Engineer: The target is the Mop domain of the molybdenum import ATP-binding protein ModC from Aromatoleum aromaticum.

Its sequence is: DSSILNVLPARVVSLDEADPGRTLVRLDVAGTALLARITRRSAAQLGIVPGRDVYAQVKGVALLR

The starting design is a 90-residue minibinder: MIEQERFPLTRAGYEAAKARARERAAEFSVRELHPVEDEDNGRPVILVLFWNEDDPAGRPTIIDVNPEDLSPAFQRRLRRLADIFRELLR

Modelled complex:
């Protein structure tokens, strides 16, 4: 049975400060905008910068079976 | 560097993707993504990623997205893809 679903190729478009210590990352997924809120530490550790190719993992749509 | 191979979202494509992943696992790290939308035609496909584990800069970077941050339309789109994949596995 599948344990991983809805992992989508994406490209980082921009980063903005969302809340103290949090970064709002704008991703492009096949022409559609997707927003991710991650910690500033995580963004730095993962090297998140505009133009970077990444993979967006959305767990809430995972199969319930 | 991450290499991608596409397979049709069918039982045969799923089995081919697994066989290909197994075949290359001796030399590469492998990750199957199913389903994703093909950027050329929008149809759901299976995508298999390969990368050299010895190159840390070549590893996939994964960002967790909170489902609550998705638009309702995007959520419906992802649910449809998940349903298609679930039907495949029956």
């Amino acid at each position: 049975d599948s344990s991983i679903l809805n992992v989508l190729p994406a490209r980082v478009v921009s980063l903005d400060e969302a809340d103290p210590g949090r970064t709002l990352v704008r991703l492009d997924v096949a022409g559609t905008a997707l927003l991710a809120r991650i910690t500033r530490r995580s963004a730095a550790q993962l090297g998140i910068v505009p133009g970077r190719d990444v993979y967006a993992q959305v767990k809430g749509v995972a199969l319930l079976r | 560097m991450i290499e991608q191979e596409r397979f049709p979202l069918t039982r045969a494509g799923y089995e081919a993707a697994k066989a290909r992943a197994r075949e290359r696992a001796a030399e590469f790290s492998v990750r199957e993504l199913h389903p994703v939308e093909d950027e050329d035609n929008g149809r759901p496909v299976i995508l298999v990623l390969f990368w050299n584990e010895d190159d840390p800069a070549g590893r996939p970077t994964i960002i967790d997205v909170n489902p609550e941050d998705l638009s309702p339309a995007f959520q419906r789109r992802l649910r449809r893809l998940a349903d298609i994949f679930r039907e495949l596995l029956r």

How does it sit?

Analyst: All structures and binding effects here are computed by a structure prediction model, and none is measured at the bench. The binder's fourth strand pairs with a target strand through backbone hydrogen bonds to target Tyr55 and Gln57. Its second helix rests Phe74 and Leu78 on a hydrophobic patch around target Leu8, and binder Asp69 forms a salt bridge with target Arg37.

Engineer: What does I62L do in that fourth strand?

Analyst: Predicted affinity is about the same, so the start remains the running best. Isoleucine touches target Gln57, whereas leucine leans on target Tyr55, apparently an even trade.

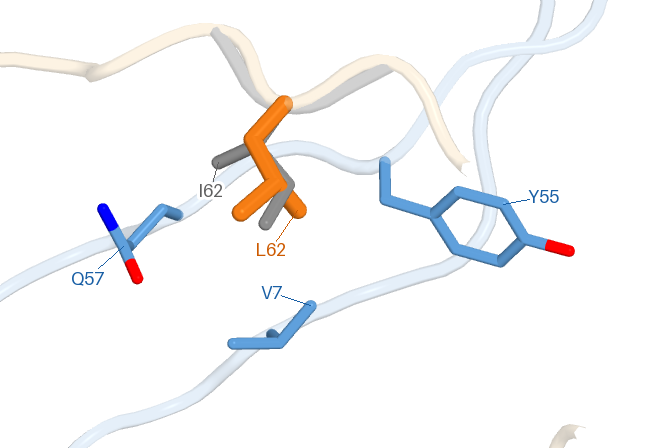
I62L near target Tyr55 and Gln57, with the old side chain gray, the new one orange and target residues blue. Throughout, dashed lines are the polar contacts of just the one model drawn; the description keeps to bonds found in a majority of the models.

Engineer: And L81N, in the second helix?

Analyst: The calculation favors it, and it becomes the running best. Neither leucine nor asparagine keeps a consistent contact with the target, so the contacts leave this gain unexplained.

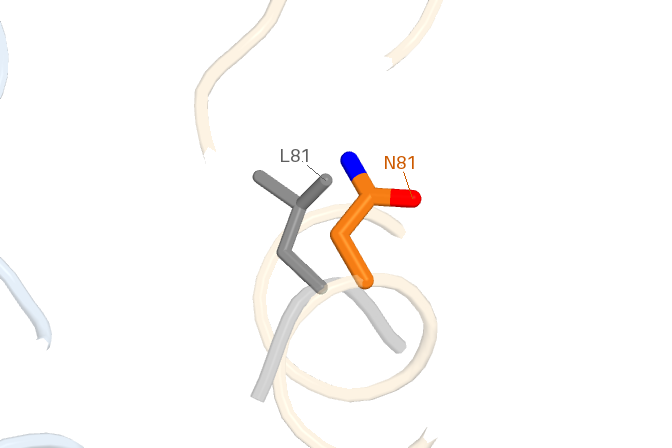
L81N, with no target residue near enough to draw.

Engineer: How does H34L fare in the second strand?

Analyst: The modelled interface is no better or worse, and histidine stays. Both side chains lie against target Ile4 and Val7. The hydrogen bond from binder His34 to the target Ile4 backbone disappears, but binder Leu33 gains one there, which may compensate.

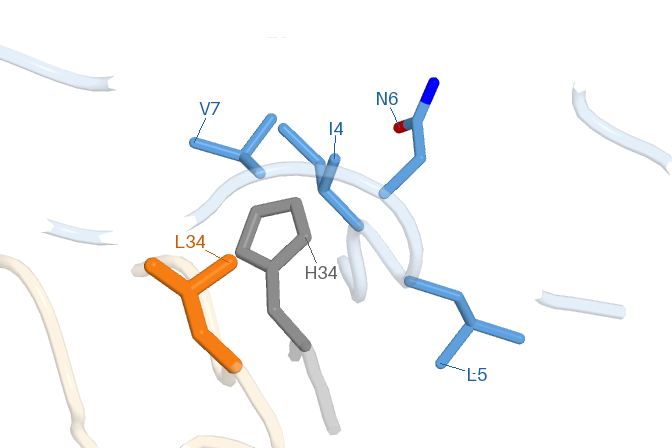
H34L beside target Ile4 and Val7.

Engineer: What about H34Y with P67W, in the loop after the fourth strand?

Analyst: This variant is less likely to bind, by the model, and is dropped. Binder Tyr34 touches target Ser3 and Ile4, loses target Val7, and hydrogen-bonds to the backbone of target Asn6 instead of Ile4. Binder Trp67 keeps proline's contact with target Val58 and reaches target Val61 and Leu63. The larger rings may disturb the fit, but neither can be blamed individually.

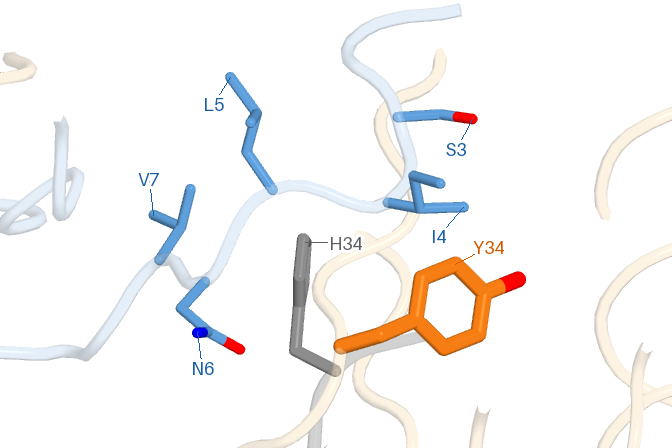
H34Y along target residues Ser3 to Val7.

Engineer: Suppose I63S in the fourth strand comes with L78M in the second helix?

Analyst: Predicted affinity is far lower, and neither is kept. In the running best, binder Ile63 nestles against target Ile48 and Val54, and binder Leu78 against target Leu8 and Val58. The model cannot place the variant reliably, leaving no new contacts to read. Small, polar serine plausibly removes a hydrophobic anchor, although methionine may contribute.

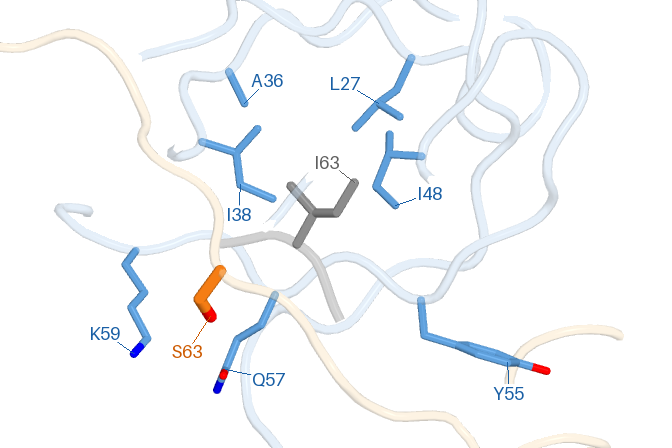
I63S among target residues including Ile48, Tyr55 and Gln57.

Engineer: What happens with V36S, in the second strand?

Analyst: The modelled interface improves, so V36S joins L81N in the running best. Valine rests on target Leu8, while serine hydrogen-bonds to the backbone of target Val7. Neighboring binder Pro35 gains a backbone bond to that same residue and contacts with target Ile4 and Asn6. A small polar side chain seems to let this strand settle against the target's exposed backbone.

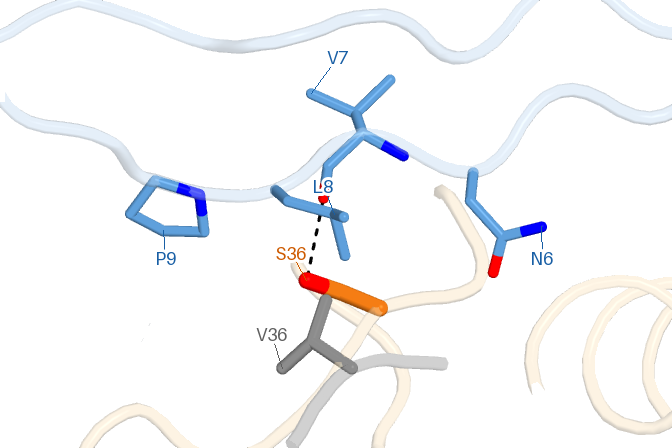
V36S beside target Asn6, Val7, Leu8 and Pro9.

Engineer: And E37L, next along that strand, together with L78Y?

Analyst: The pair is strongly disfavored by the calculation and is discarded. Binder Leu37 retains glutamate's contact with target Leu8 and adds target Asn6. Binder Tyr78 leaves target Leu8 and hydrogen-bonds to the backbone of target Lys59 and Gly60. Tyrosine may sit poorly in leucine's hydrophobic site, but the substitutions are not separated.

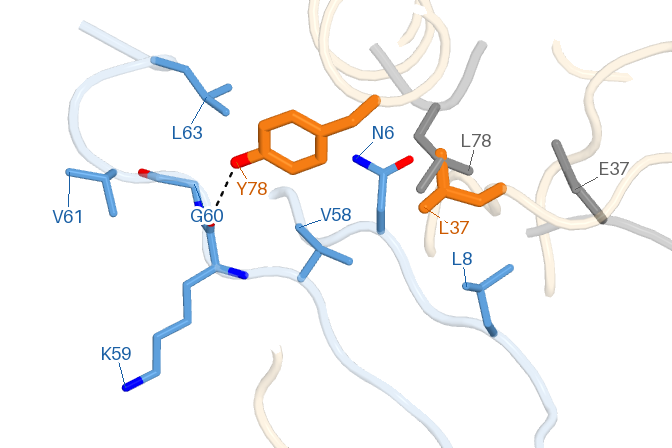
L78Y and E37L with target residues including Asn6, Leu8, Lys59 and Gly60.

Engineer: How about A25E in the first helix with D64S in the fourth strand?

Analyst: Predicted affinity hardly moves, and the running best stands. Binder position 25 has no lasting target contact either way. Binder Asp64 hydrogen-bonds to target Gln57, whereas serine only grazes it, suggesting that this bond is dispensable.

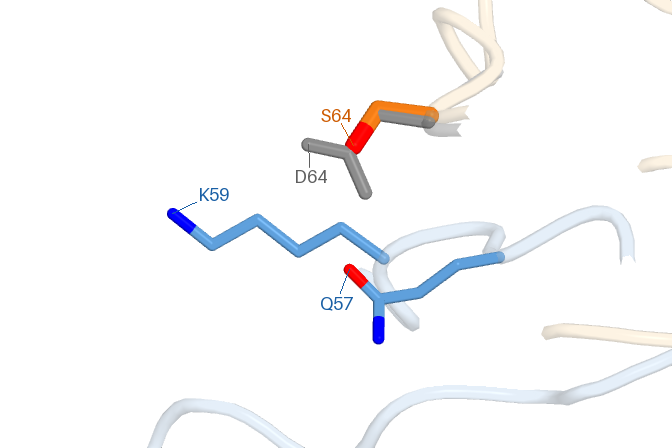
D64S near target Gln57 and Lys59.

Engineer: What does L78K do by itself?

Analyst: The modelled interface deteriorates slightly, so leucine stays. Lysine preserves the contacts with target Asn6, Leu8 and Val58. Its long carbon chain probably imitates leucine, while its charge is less suited to this largely nonpolar patch.

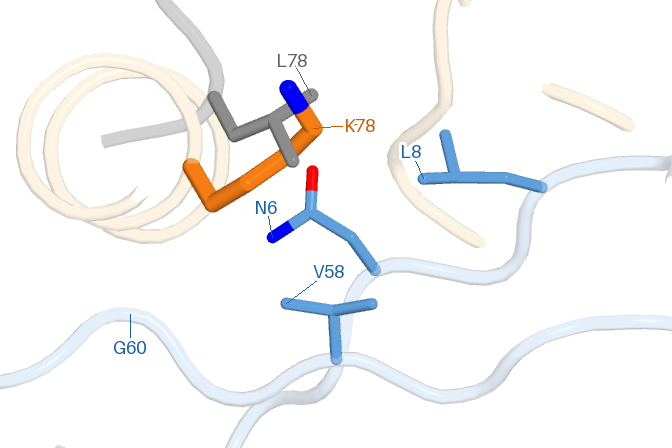
L78K with target Asn6, Leu8 and Val58.

Engineer: And E39P, in the loop after the second strand?

Analyst: The calculation is indifferent, and glutamate remains. Either residue merely brushes target Ala30, so there seems little to gain or lose.

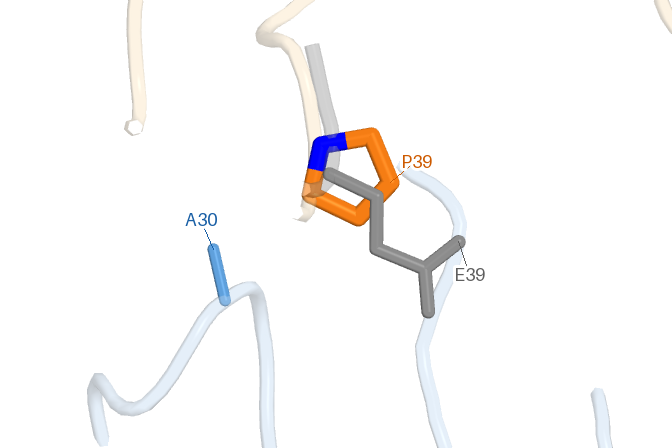
E39P near target Ala30.

Engineer: What comes of combining E37I and I62F?

Analyst: Predicted affinity is higher, and both enter the running best. Their partners are unchanged: target Leu8 for binder position 37, and target Tyr55 and Gln57 for position 62. Binder Phe74 also gains contact with target Leu8. Isoleucine may suit that leucine better than charged glutamate does, and phenylalanine offers the tyrosine a broader surface, but this variant cannot divide the credit.

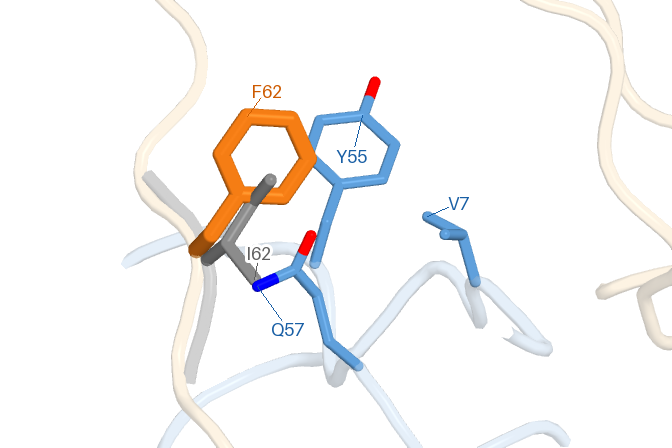
I62F beside target Val7, Tyr55 and Gln57.

Engineer: How does Q4I, in the first strand, fare with L78F?

Analyst: By the model, it is about as likely to bind, and neither is adopted. Binder Gln4 hydrogen-bonds to target Tyr55, which isoleucine scarcely reaches. Binder Phe78 keeps target Leu8 but exchanges target Asn6 and Val58 for Val29. A ring can apparently be accommodated there, at least in this pairing.

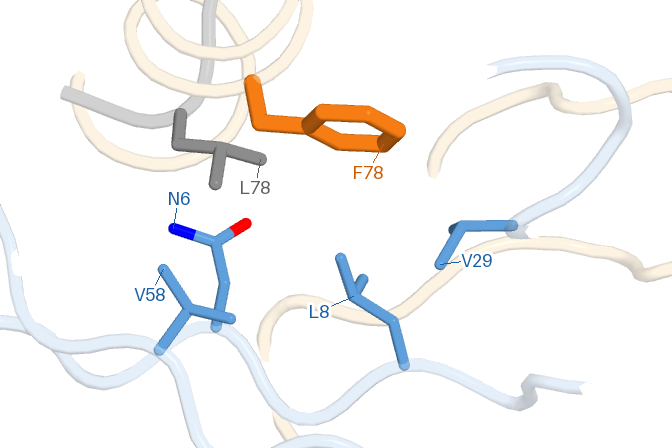
L78F among target Asn6, Leu8, Val29 and Val58.

Engineer: What does E39P do on the present running best?

Analyst: The modelled interface holds level, so glutamate is retained. Binder position 39 now lies against target Pro9 with either side chain, suggesting that the contact does not need a charge.

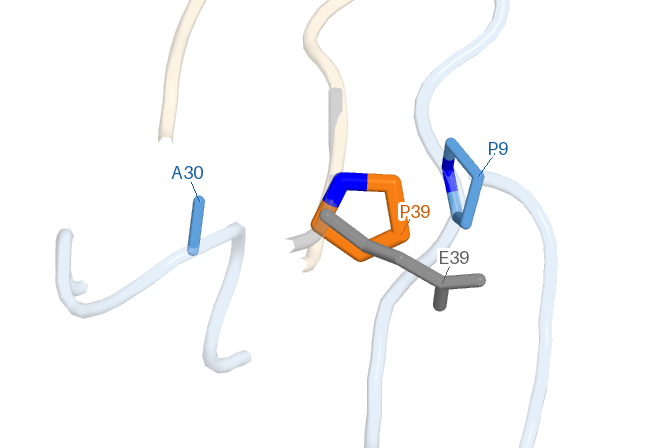
E39P near target Pro9 and Ala30.

Engineer: And F62T?

Analyst: Predicted affinity is essentially unchanged, and phenylalanine stays. Threonine keeps the contact with target Gln57 and loses target Tyr55. The ring therefore looks optional, which hints that E37I matters more in the earlier pair, though it never appears alone.

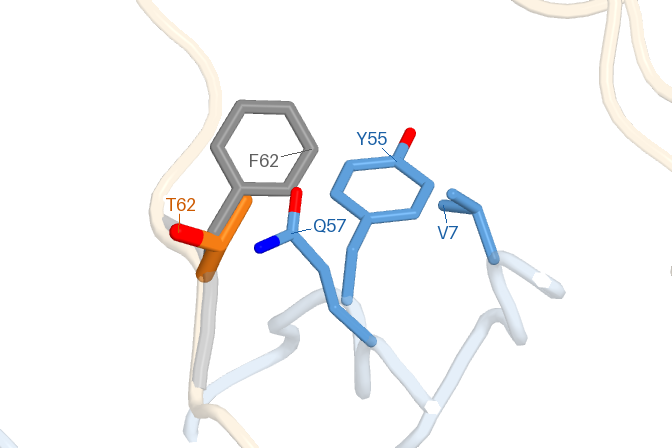
F62T beside target Val7, Tyr55 and Gln57.

Engineer: Which design is best overall?

Analyst: The one carrying L81N, V36S, E37I and I62F, which the calculation favors over the start by a large margin.

Its sequence is: MIEQERFPLTRAGYEAAKARARERAAEFSVRELHPSIDEDNGRPVILVLFWNEDDPAGRPTFIDVNPEDLSPAFQRRLRRNADIFRELLR

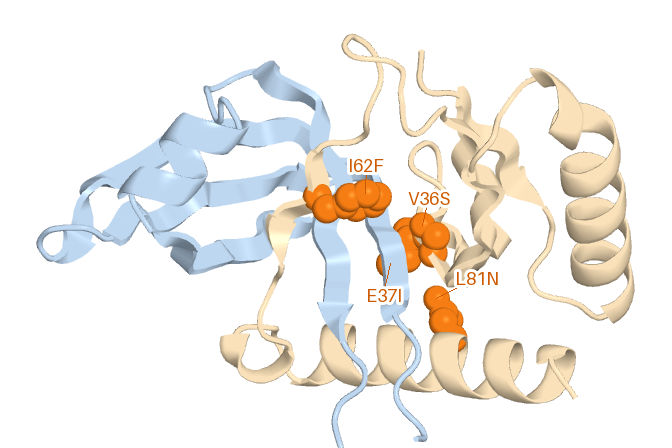
The whole final complex, with the target pale blue, the binder pale orange and side chains that differ from the start as orange spheres.

Engineer: What does this target want from a binder?

Analyst: The predictions favor backbone pairing supported by hydrophobic side chains. Binder Thr61, Ile63 and Val65 pair with target Tyr55 and Gln57, with Ile63 the likely nonpolar anchor. Binder positions 62 and 64 appear more forgiving. Along target Val7 and Leu8, the model prefers a small hydrogen-bonding serine at binder position 36, and probably isoleucine at 37. On the binder's helix, Phe74 and Leu78 cover the patch around target Leu8, and asparagine is preferred to leucine at 81 for reasons the contacts do not show.

The predictions lean slightly against lysine at binder position 78, plainly against H34Y with P67W, and strongly against I63S with L78M or E37L with L78Y. Those paired warnings apply to the combinations, since none of their substitutions is assessed alone.